A nanobody against a bacterial DUF126 domain-containing protein

The starting design was a nanobody (VHH) of 123 residues: QVQLVESGGGLVQAGGSLRLSCTASGRTSSTRMYAWFRQAPGKERDRVSAITTLGGRTWYHDSVKGRFTISRDNAKNTVYLQMNSLKPEDTAVYYCAALVLSPDRYANVIIYWGQGTQVTVSS

Its target was a DUF126 domain-containing protein from bacteria, or possibly one domain of it: MSFWLNQLLPGKRGSNELDQGQGTGRGSQEKPGDHDGGAALGHGIRTVTGRAVTPGSAAGSLFWSDQPLSFWGGYDPATGEIIDRRHPLSGTLAAGSLLAIPSTRGSSTTTAVLLEALRLGTAPAALITAGIDLYLALPAITAAEMYGRLMPVLALSPEAFAGLSVYKHAVLAESELRLSRPS

Predicted starting complex, target first:
């Protein structure tokens, strides 16, 4: 029986604080100056609902691409940098951020790379996909068994996923994703 | 859990240098990465540089490579950002951040933020 299924670690609560200070600058945790800007035009807050492949919470910068990512050779687990030079997110440090890619390029090597990044603390805070990506389920389950914590993975419809492209910040709570673009 | 205090910001002429410091306190043993972010007026917060606590691996945003150097003094729980060859576009509030393994099974990591320090580069 896994830690995840039995909740053998009930004292570990997911409490990812907003890393951009957007909308939740209260509490004892530090936040950047939360300034409304006043001049923001046409950028609403949007909430979308998906299917949680693994449950959890995360908040922070949202890095989005419509291109699949091969984690083997495309993600450096030592740092959390996306290193696939042909990928639109090449050079992005994804550690601690929400990463939205439509799918992995699926292989057992994806699992090994993500597990190493989770072990080192350099994995994304959450992954968001267009539909369910089966190669992400294994590292999420294995991380709960081995490390006592989950990597949240949310699957969206292709349409909801495509709509993420204009947002720069996201808050994931269970199956809901709250999107914003700070001005 | 983790508190971060930045210092070293100020006004400097283009081409000049500044060194930012970030001192961490509290429960720092689960910190896996320190990072510097910056936010210019009317712009989004961007990650500038990062350093891992295991192995000291560094990362730099392309706009600062070759000019900025991140380093860490583990004994003092302090992270530095040496900023050389400063340009007016480097003007921003600079934030220190710590990426910490979450104690909660429903999260991977938590990011703790400093209060920020202003850097202004005049032309």
């Amino acid at each position: 029986m896994s830690f995840w299924l039995n909740q053998l670690l009930p004292g570990k609560r997911g409490s990812n604080e907003l890393d951009q200070g957007q909308g939740t600058g209260r509490g004892s945790q530090e936040k950047p100056g939360d300034h409304d800007g006043g001049a923001a035009l046409g950028h609403g807050i949007r909430t979308v609902t998906g299917r949680a492949v693994t449950p959890g919470s995360a908040a922070g910068s949202l890095f989005w691409s419509d291109q699949p990512l091969s984690f083997w050779g495309g993600y450096d687990p030592a740092t959390g940098e996306i290193i696939d030079r042909r990928h639109p997110l090449s050079g992005t440090l994804a550690a601690g951020s929400l990463l939205a890619i439509p799918s992995t390029r699926g292989s057992s090597t994806t699992t090994a790379v993500l597990l190493e990044a989770l072990r080192l603390g350099t994995a994304p805070a959450a992954l968001i996909t267009a539909g369910i990506d089966l190669y992400l389920a294994l590292p999420a389950i294995t991380a709960a068994e081995m490390y006592g914590r989950l990597m949240p993975v949310l699957a969206l419809s292709p349409e909801a996923f495509a709509g993420l492209s204009v947002y720069k910040h996201a808050v994931l709570a269970e199956s809901e994703l709250r999107l914003s673009r700070p001005s | 859990q983790v508190q971060l205090v930045e210092s070293g910001g100020g006004l400097v002429q283009a081409g000049g240098s500044l060194r930012l410091s970030c001192t961490a306190s509290g429960r720092t043993s689960s910190t896996r990465m320190y990072a510097w972010f910056r936010q210019a007026p009317g712009k989004e917060r961007d990650r500038v540089s990062a350093i891992t606590t295991l192995g000291g691996r560094t990362w730099y945003h392309d706009s600062v490579k070759g000019r900025f150097t991140i380093s860490r003094d583990n004994a003092k729980n302090t992270v530095y950002l040496q900023m050389n060859s400063l340009k007016p576009e480097d003007t921003a509030v600079y934030y220190c951040a710590a990426l910490v393994l979450s104690p909660d099974r429903y999260a991977n990591v938590i990011i703790y933020w400093g209060q920020g320090t202003q850097v202004t580069v005049s032309s």

All structures here were computed, and each effect on binding was a judgement drawn from how a predicted interface was rated, with nothing measured. Residues are numbered sequentially along each chain, without an antibody numbering scheme.

The nanobody met the target with all three CDR loops and part of its framework. In CDR1, R32 lay against target L120 and G121, and M33 against target A95. In CDR2, R57 formed a salt bridge with target D76 and touched T79, while W59 covered target E81 and L93 and hydrogen-bonded to the G91 backbone. Framework R47 rested on target L93 and hydrogen-bonded to S97 and the A95 backbone. Framework E44 met target K168 and paired with R181.

In CDR3, R105 and N108 made main-chain hydrogen bonds with target L150, as Y106 did with target S57, and N108 also bonded to the backbone of target P124. Nonpolar side chains accompanied these bonds: L99 on target A95 and G96, L101 on target R149, Y106 on target P55 and L150, and V109 on target A125. Each mutant was made from the baseline, the best design up to that point, and compared with it.

1. The CDR3 swap L101I was predicted to destabilize the complex severely. Leucine had rested against target R149, whereas the isoleucine mutant could not be placed reliably on the target. The two residues are isomers, so the position may be sensitive to shape, including branching close to the backbone.

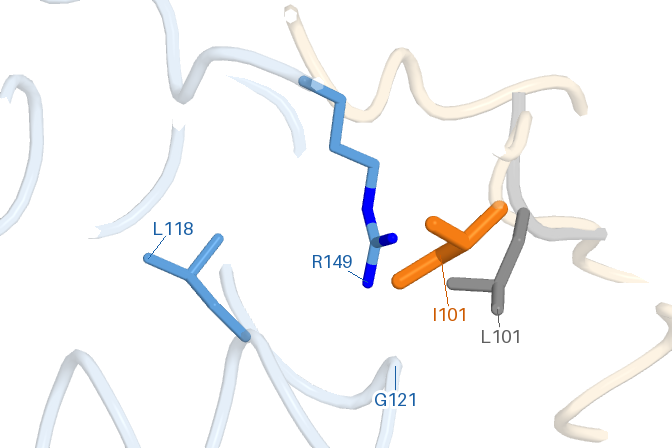
L101I laid onto the earlier pose near target L118, G121 and R149, with the old side chain gray, the new one orange and target residues blue. Throughout, dashed lines are the polar contacts of just the one model drawn; the text goes by what most predictions agree on, which may be fewer bonds.

2. R32W/L54V ranked far worse than the baseline. Binder R32 had lain against target L120 and G121, and binder L54 had grazed the same leucine. With a rigid indole replacing the flexible arginine and a shorter side chain in CDR2, no dependable binding mode emerged. Either swap could have been responsible.

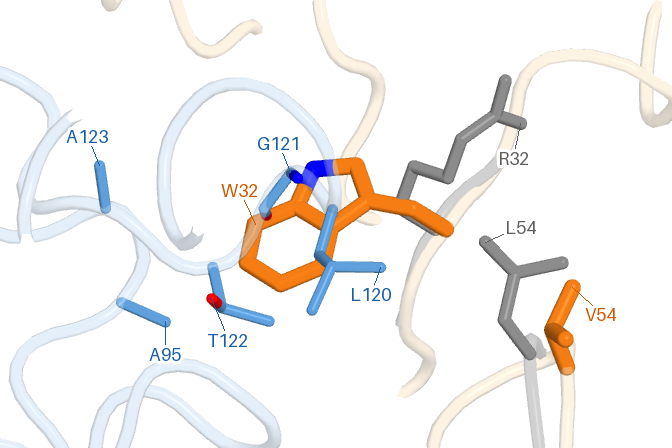
R32W/L54V laid onto the earlier pose, with target A95, L120, G121 and T122.

3. With P103S/I110Y, the ranking fell sharply. Binder P103 had no lasting target contact and I110 only brushed target N16, yet the mutant's placement became uncertain. Those contacts did not explain the loss, although removing a proline or adding a large ring might have reshaped CDR3.

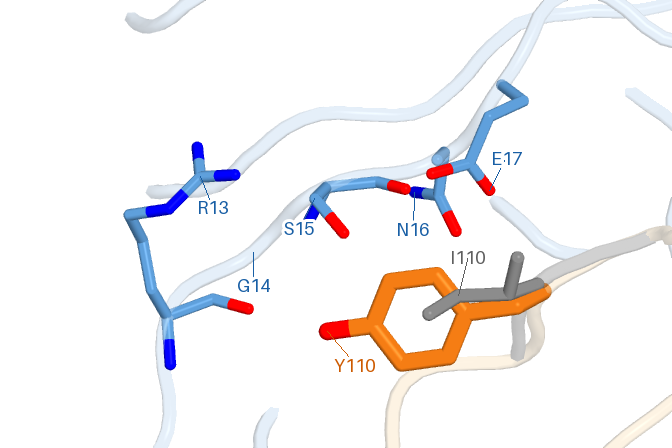
I110Y on the earlier pose, beside target residues R13 to E17.

4. P103Y/D104E also ranked far worse. The new tyrosine just reached target Y147, while the glutamate gave up the faint contact of D104 with target R149. The nanobody shifted, and its V109 came away from target A125, suggesting that swaps at the margin had disturbed packing elsewhere in the loop.

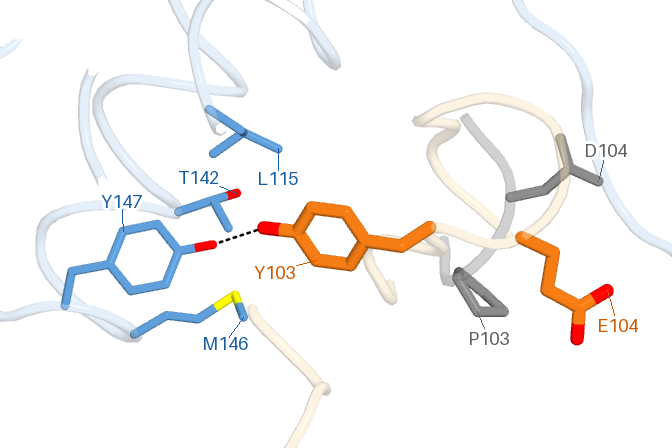
P103Y/D104E with the old binder laid onto the new pose, near target L115, T142, M146 and Y147.

5. For I111H, a large destabilization was predicted. This CDR3 isoleucine had only skimmed target E17 and G96, but the histidine mutant had no well-defined pose. Such light contacts hardly accounted for the result, and the nonpolar side chain may instead have supported the loop itself.

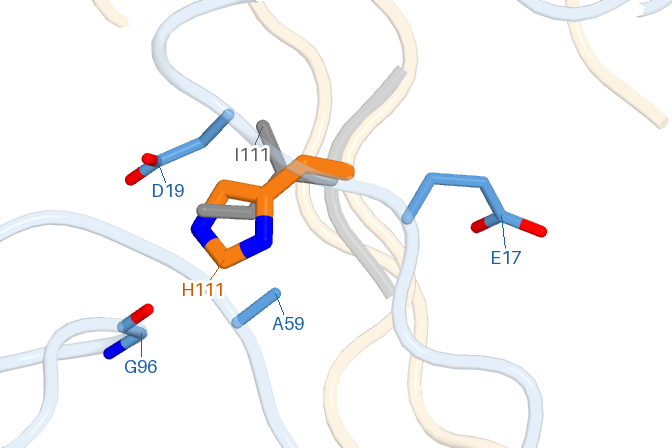
I111H on the earlier pose, with target E17, D19, A59 and G96.

6. W59R in CDR2 ranked much worse. Tryptophan had spread over target E81 and L93 and hydrogen-bonded to the G91 backbone; with arginine, the complex could not be modelled with confidence. Arginine can also donate hydrogen bonds, so the broad aromatic face was probably what it failed to replace.

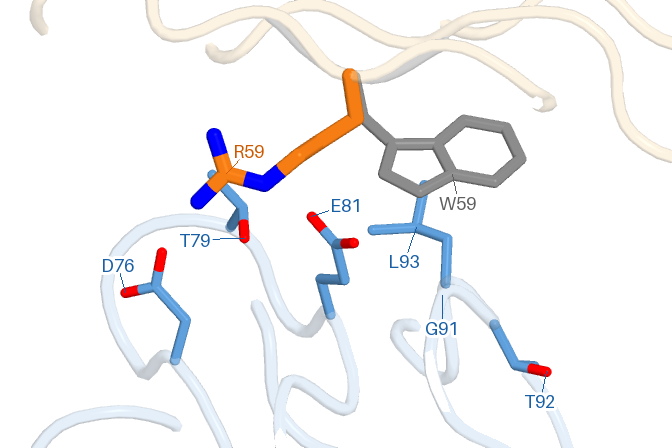
W59R on the earlier pose, among target D76, E81, G91 and L93.

7. The pair Y106D/V109W was predicted to destabilize the complex greatly. Binder Y106 had covered target P55 and L150, and V109 had fitted against target A125. The mutant found no reliable seat. A carboxylate on a nonpolar patch and an indole in place of a small valine were both plausible causes.

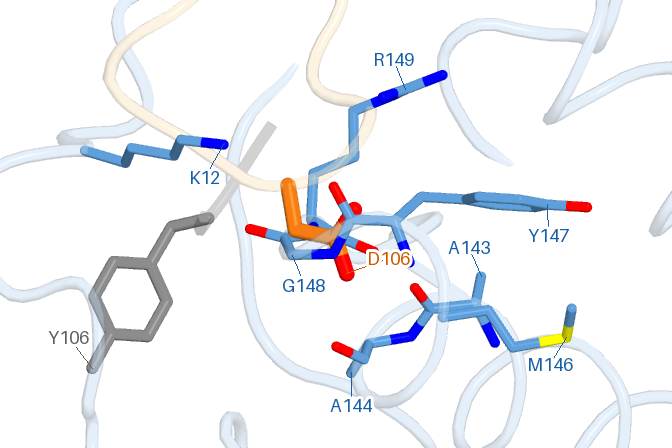
Y106D on the earlier pose, with target K12, Y147, G148 and R149.

8. I110L ranked better and became the baseline. Isoleucine had brushed target N16, and leucine kept no lasting contact at all. The pose shifted, however, and binder N108 gained packing against target L118. The benefit therefore seemed indirect, perhaps because moving the side-chain branch away from the backbone let CDR3 settle differently.

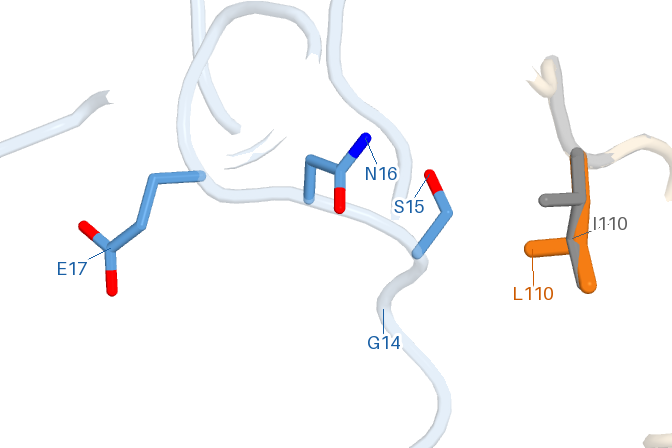
I110L beside target G14, S15, N16 and E17.

9. R57N/N108A, made with I110L in place, ranked far worse. Binder R57 had paired with target D76, while N108 had hydrogen-bonded to the backbones of target P124 and L150 and lain against L118 and A125. The swaps removed a positive charge and an amide from those sites, and no trustworthy pose remained. Their separate costs were unresolved.

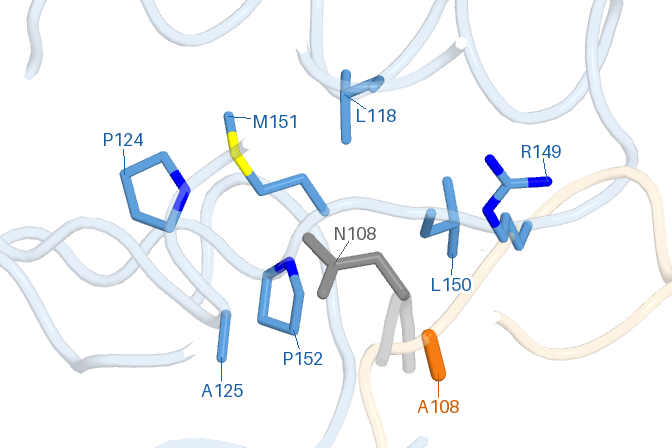
N108A on the earlier pose, with target L118, P124, A125 and L150.

10. D104G/Y106W was predicted to be strongly destabilizing. Binder D104 had grazed target R149, and Y106 had combined packing on target P55 and L150 with a main-chain bond to S57. The mutant's position was uncertain. Glycine may have loosened the loop, or tryptophan may have been too large for the tyrosine's site.

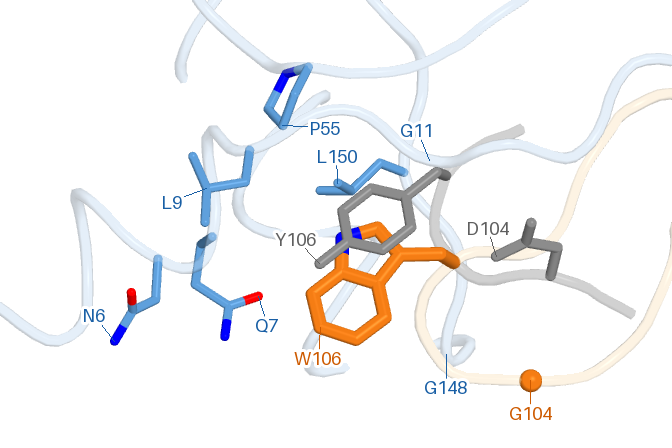
D104G/Y106W on the earlier pose, near target P55, G148 and L150.

11. The single swap L110T ranked much worse. The leucine had no persistent partner on the target, so lost contacts could not explain why the mutant lacked a reliable pose. Threonine branches near the backbone, like the original isoleucine, and is also polar. Both features may have suited this part of CDR3 poorly.

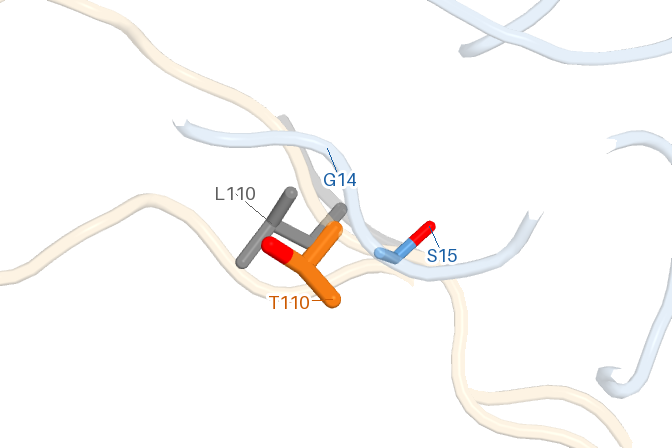
L110T on the earlier pose, beside target G14 and S15.

12. M33Q/G55E was predicted to stabilize the complex, and both swaps joined I110L in the baseline. Methionine had packed against target L93 and A95, whereas glutamine only skimmed these and T79. In CDR2, glutamate just reached target A78, where glycine had made no lasting contact, and binder L99 lost its packing on target G96. These contacts neither explained the gain nor showed which swap supplied it.

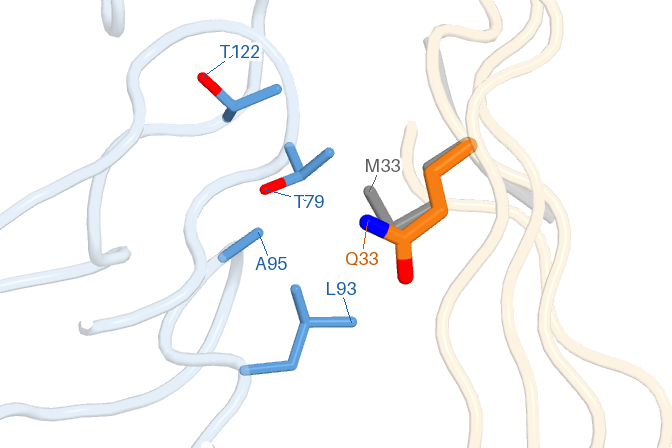
M33Q with target T79, L93, A95 and T122.

13. L54F/L110F ranked worse than this new baseline. Binder F54 packed against target L120, which leucine had only grazed, while F110, like its predecessor, had no stable target contact. The pose shifted. The added aromatic packing was not enough to make the pair favorable, though neither swap could be blamed alone.

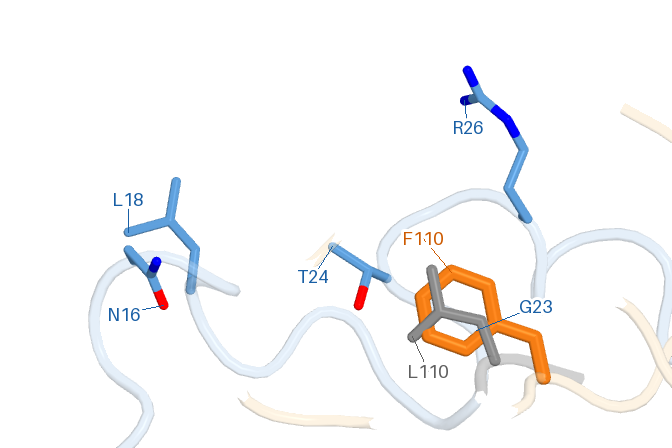
L110F with target N16, L18, G23, T24 and R26.

14. For L101F/D104S, the prediction was severe destabilization. Both original residues had faced target R149, the leucine packing against it and the aspartate touching it lightly. The mutant could not be positioned with confidence. Extra bulk, or the loss of a negative charge near that arginine, could have been the cause.

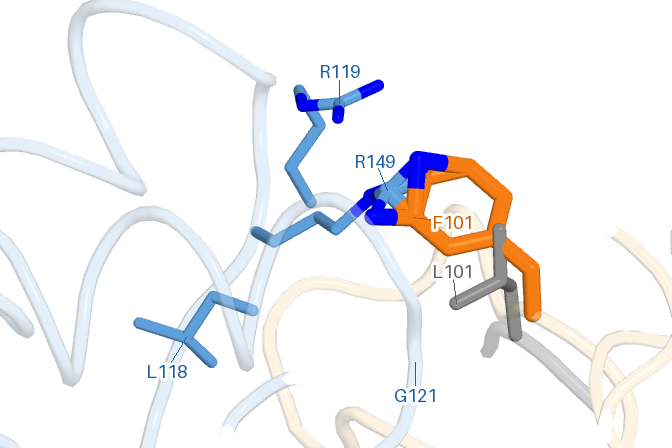
L101F with target L118, R119, G121 and R149.

15. L101W alone ranked far worse. The leucine's packing against target R149 disappeared, tryptophan found no lasting partner, and the nanobody moved. The site apparently could not accommodate a large ring, a reading that also fitted the preceding phenylalanine mutant.

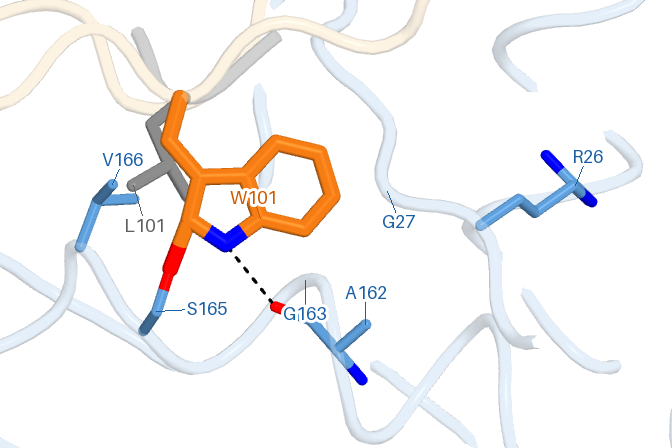
L101W with the old binder laid onto the new pose, near target R26, G27, S165 and V166.

16. R105Y was predicted to destabilize the complex markedly. Arginine had made a main-chain hydrogen bond with target L150, whereas tyrosine only brushed target I132 in a shifted pose. Binder Y106 also lost its packing on target L150, and binder R47 its bond to the target L93 backbone. Although R105 had bonded through its main chain, its side chain may have helped keep the loop aligned.

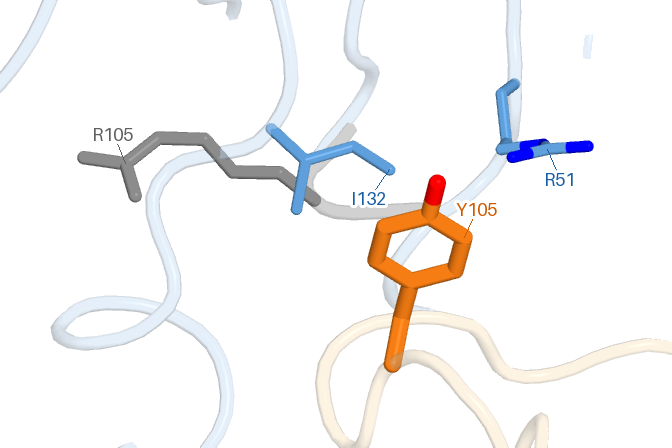
R105Y with the old binder laid onto the new pose, near target R51 and I132.

17. L101T ranked worse, though the drop was smaller than for the other mutants at this position. Threonine still packed against target R149, and binder N108 gained a backbone hydrogen bond to that residue, but binder R47 lost its bond to the target L93 backbone. Because threonine branches as isoleucine does, branching alone could not explain the L101I result. Overall size and shape probably mattered together.

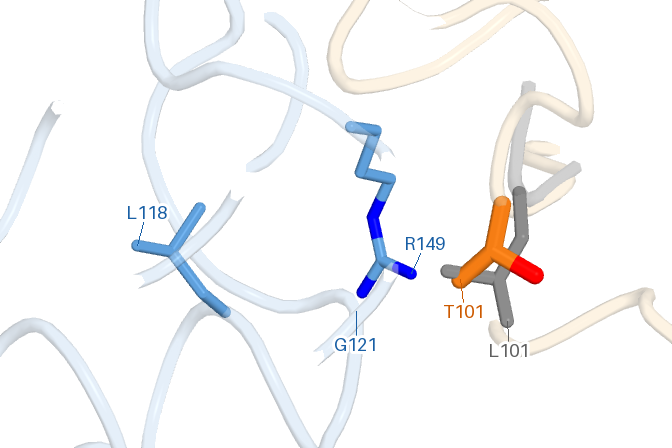
L101T with target L118, G121 and R149.

The best design overall was mutant 12, which carried M33Q/G55E/I110L and ranked better than the start, with a confidently predicted interface: QVQLVESGGGLVQAGGSLRLSCTASGRTSSTRQYAWFRQAPGKERDRVSAITTLEGRTWYHDSVKGRFTISRDNAKNTVYLQMNSLKPEDTAVYYCAALVLSPDRYANVLIYWGQGTQVTVSS

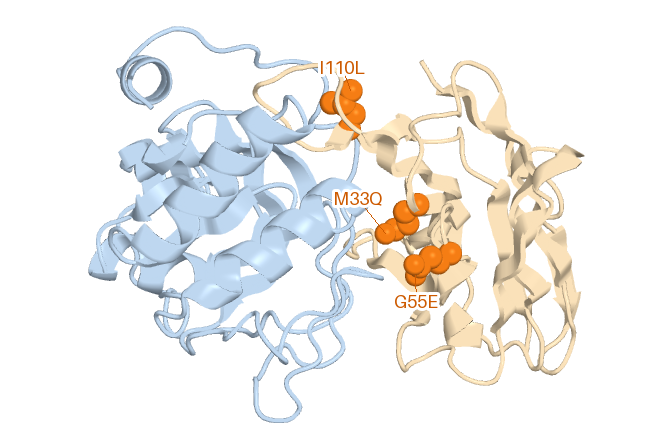
The final complex, with the target pale blue, the binder pale orange and the M33Q/G55E/I110L side chains as orange spheres.

The predictions favored a binder that laid CDR3 along the target's exposed backbone. In the final model, binder R105 and Y106 made main-chain bonds to target L150 and S57 respectively, and N108 bonded to the backbone of target P124. Around them, the preferred side chains were leucine at 101 against target R149, tyrosine at 106 over target P55 and L150, and the aliphatic L99 and V109 on target A95 and A125.

Outside CDR3, the favored design kept an aromatic hydrogen-bond donor, W59, at target E81, G91 and L93, and a positive R57 opposite target D76. Binder R32 lay along target L120 and G121, framework R47 bonded to target L93, A95 and S97, and framework E44 rested on target K168 and P182. Single swaps supported keeping binder W59, L101, R105 and I111. The evidence for R32, R57, Y106, N108 and V109 came only from paired swaps, and E44, R47 and L99 were never varied.

The predicted gains came at the margins, from leucine at binder position 110 and the polar pair Q33/E55. The predictions disfavored large rings at 101 or 105, even an isomer of leucine at 101, arginine at 59, threonine at 110 and histidine at 111. A CDR3 residue with little target contact was not necessarily free to change.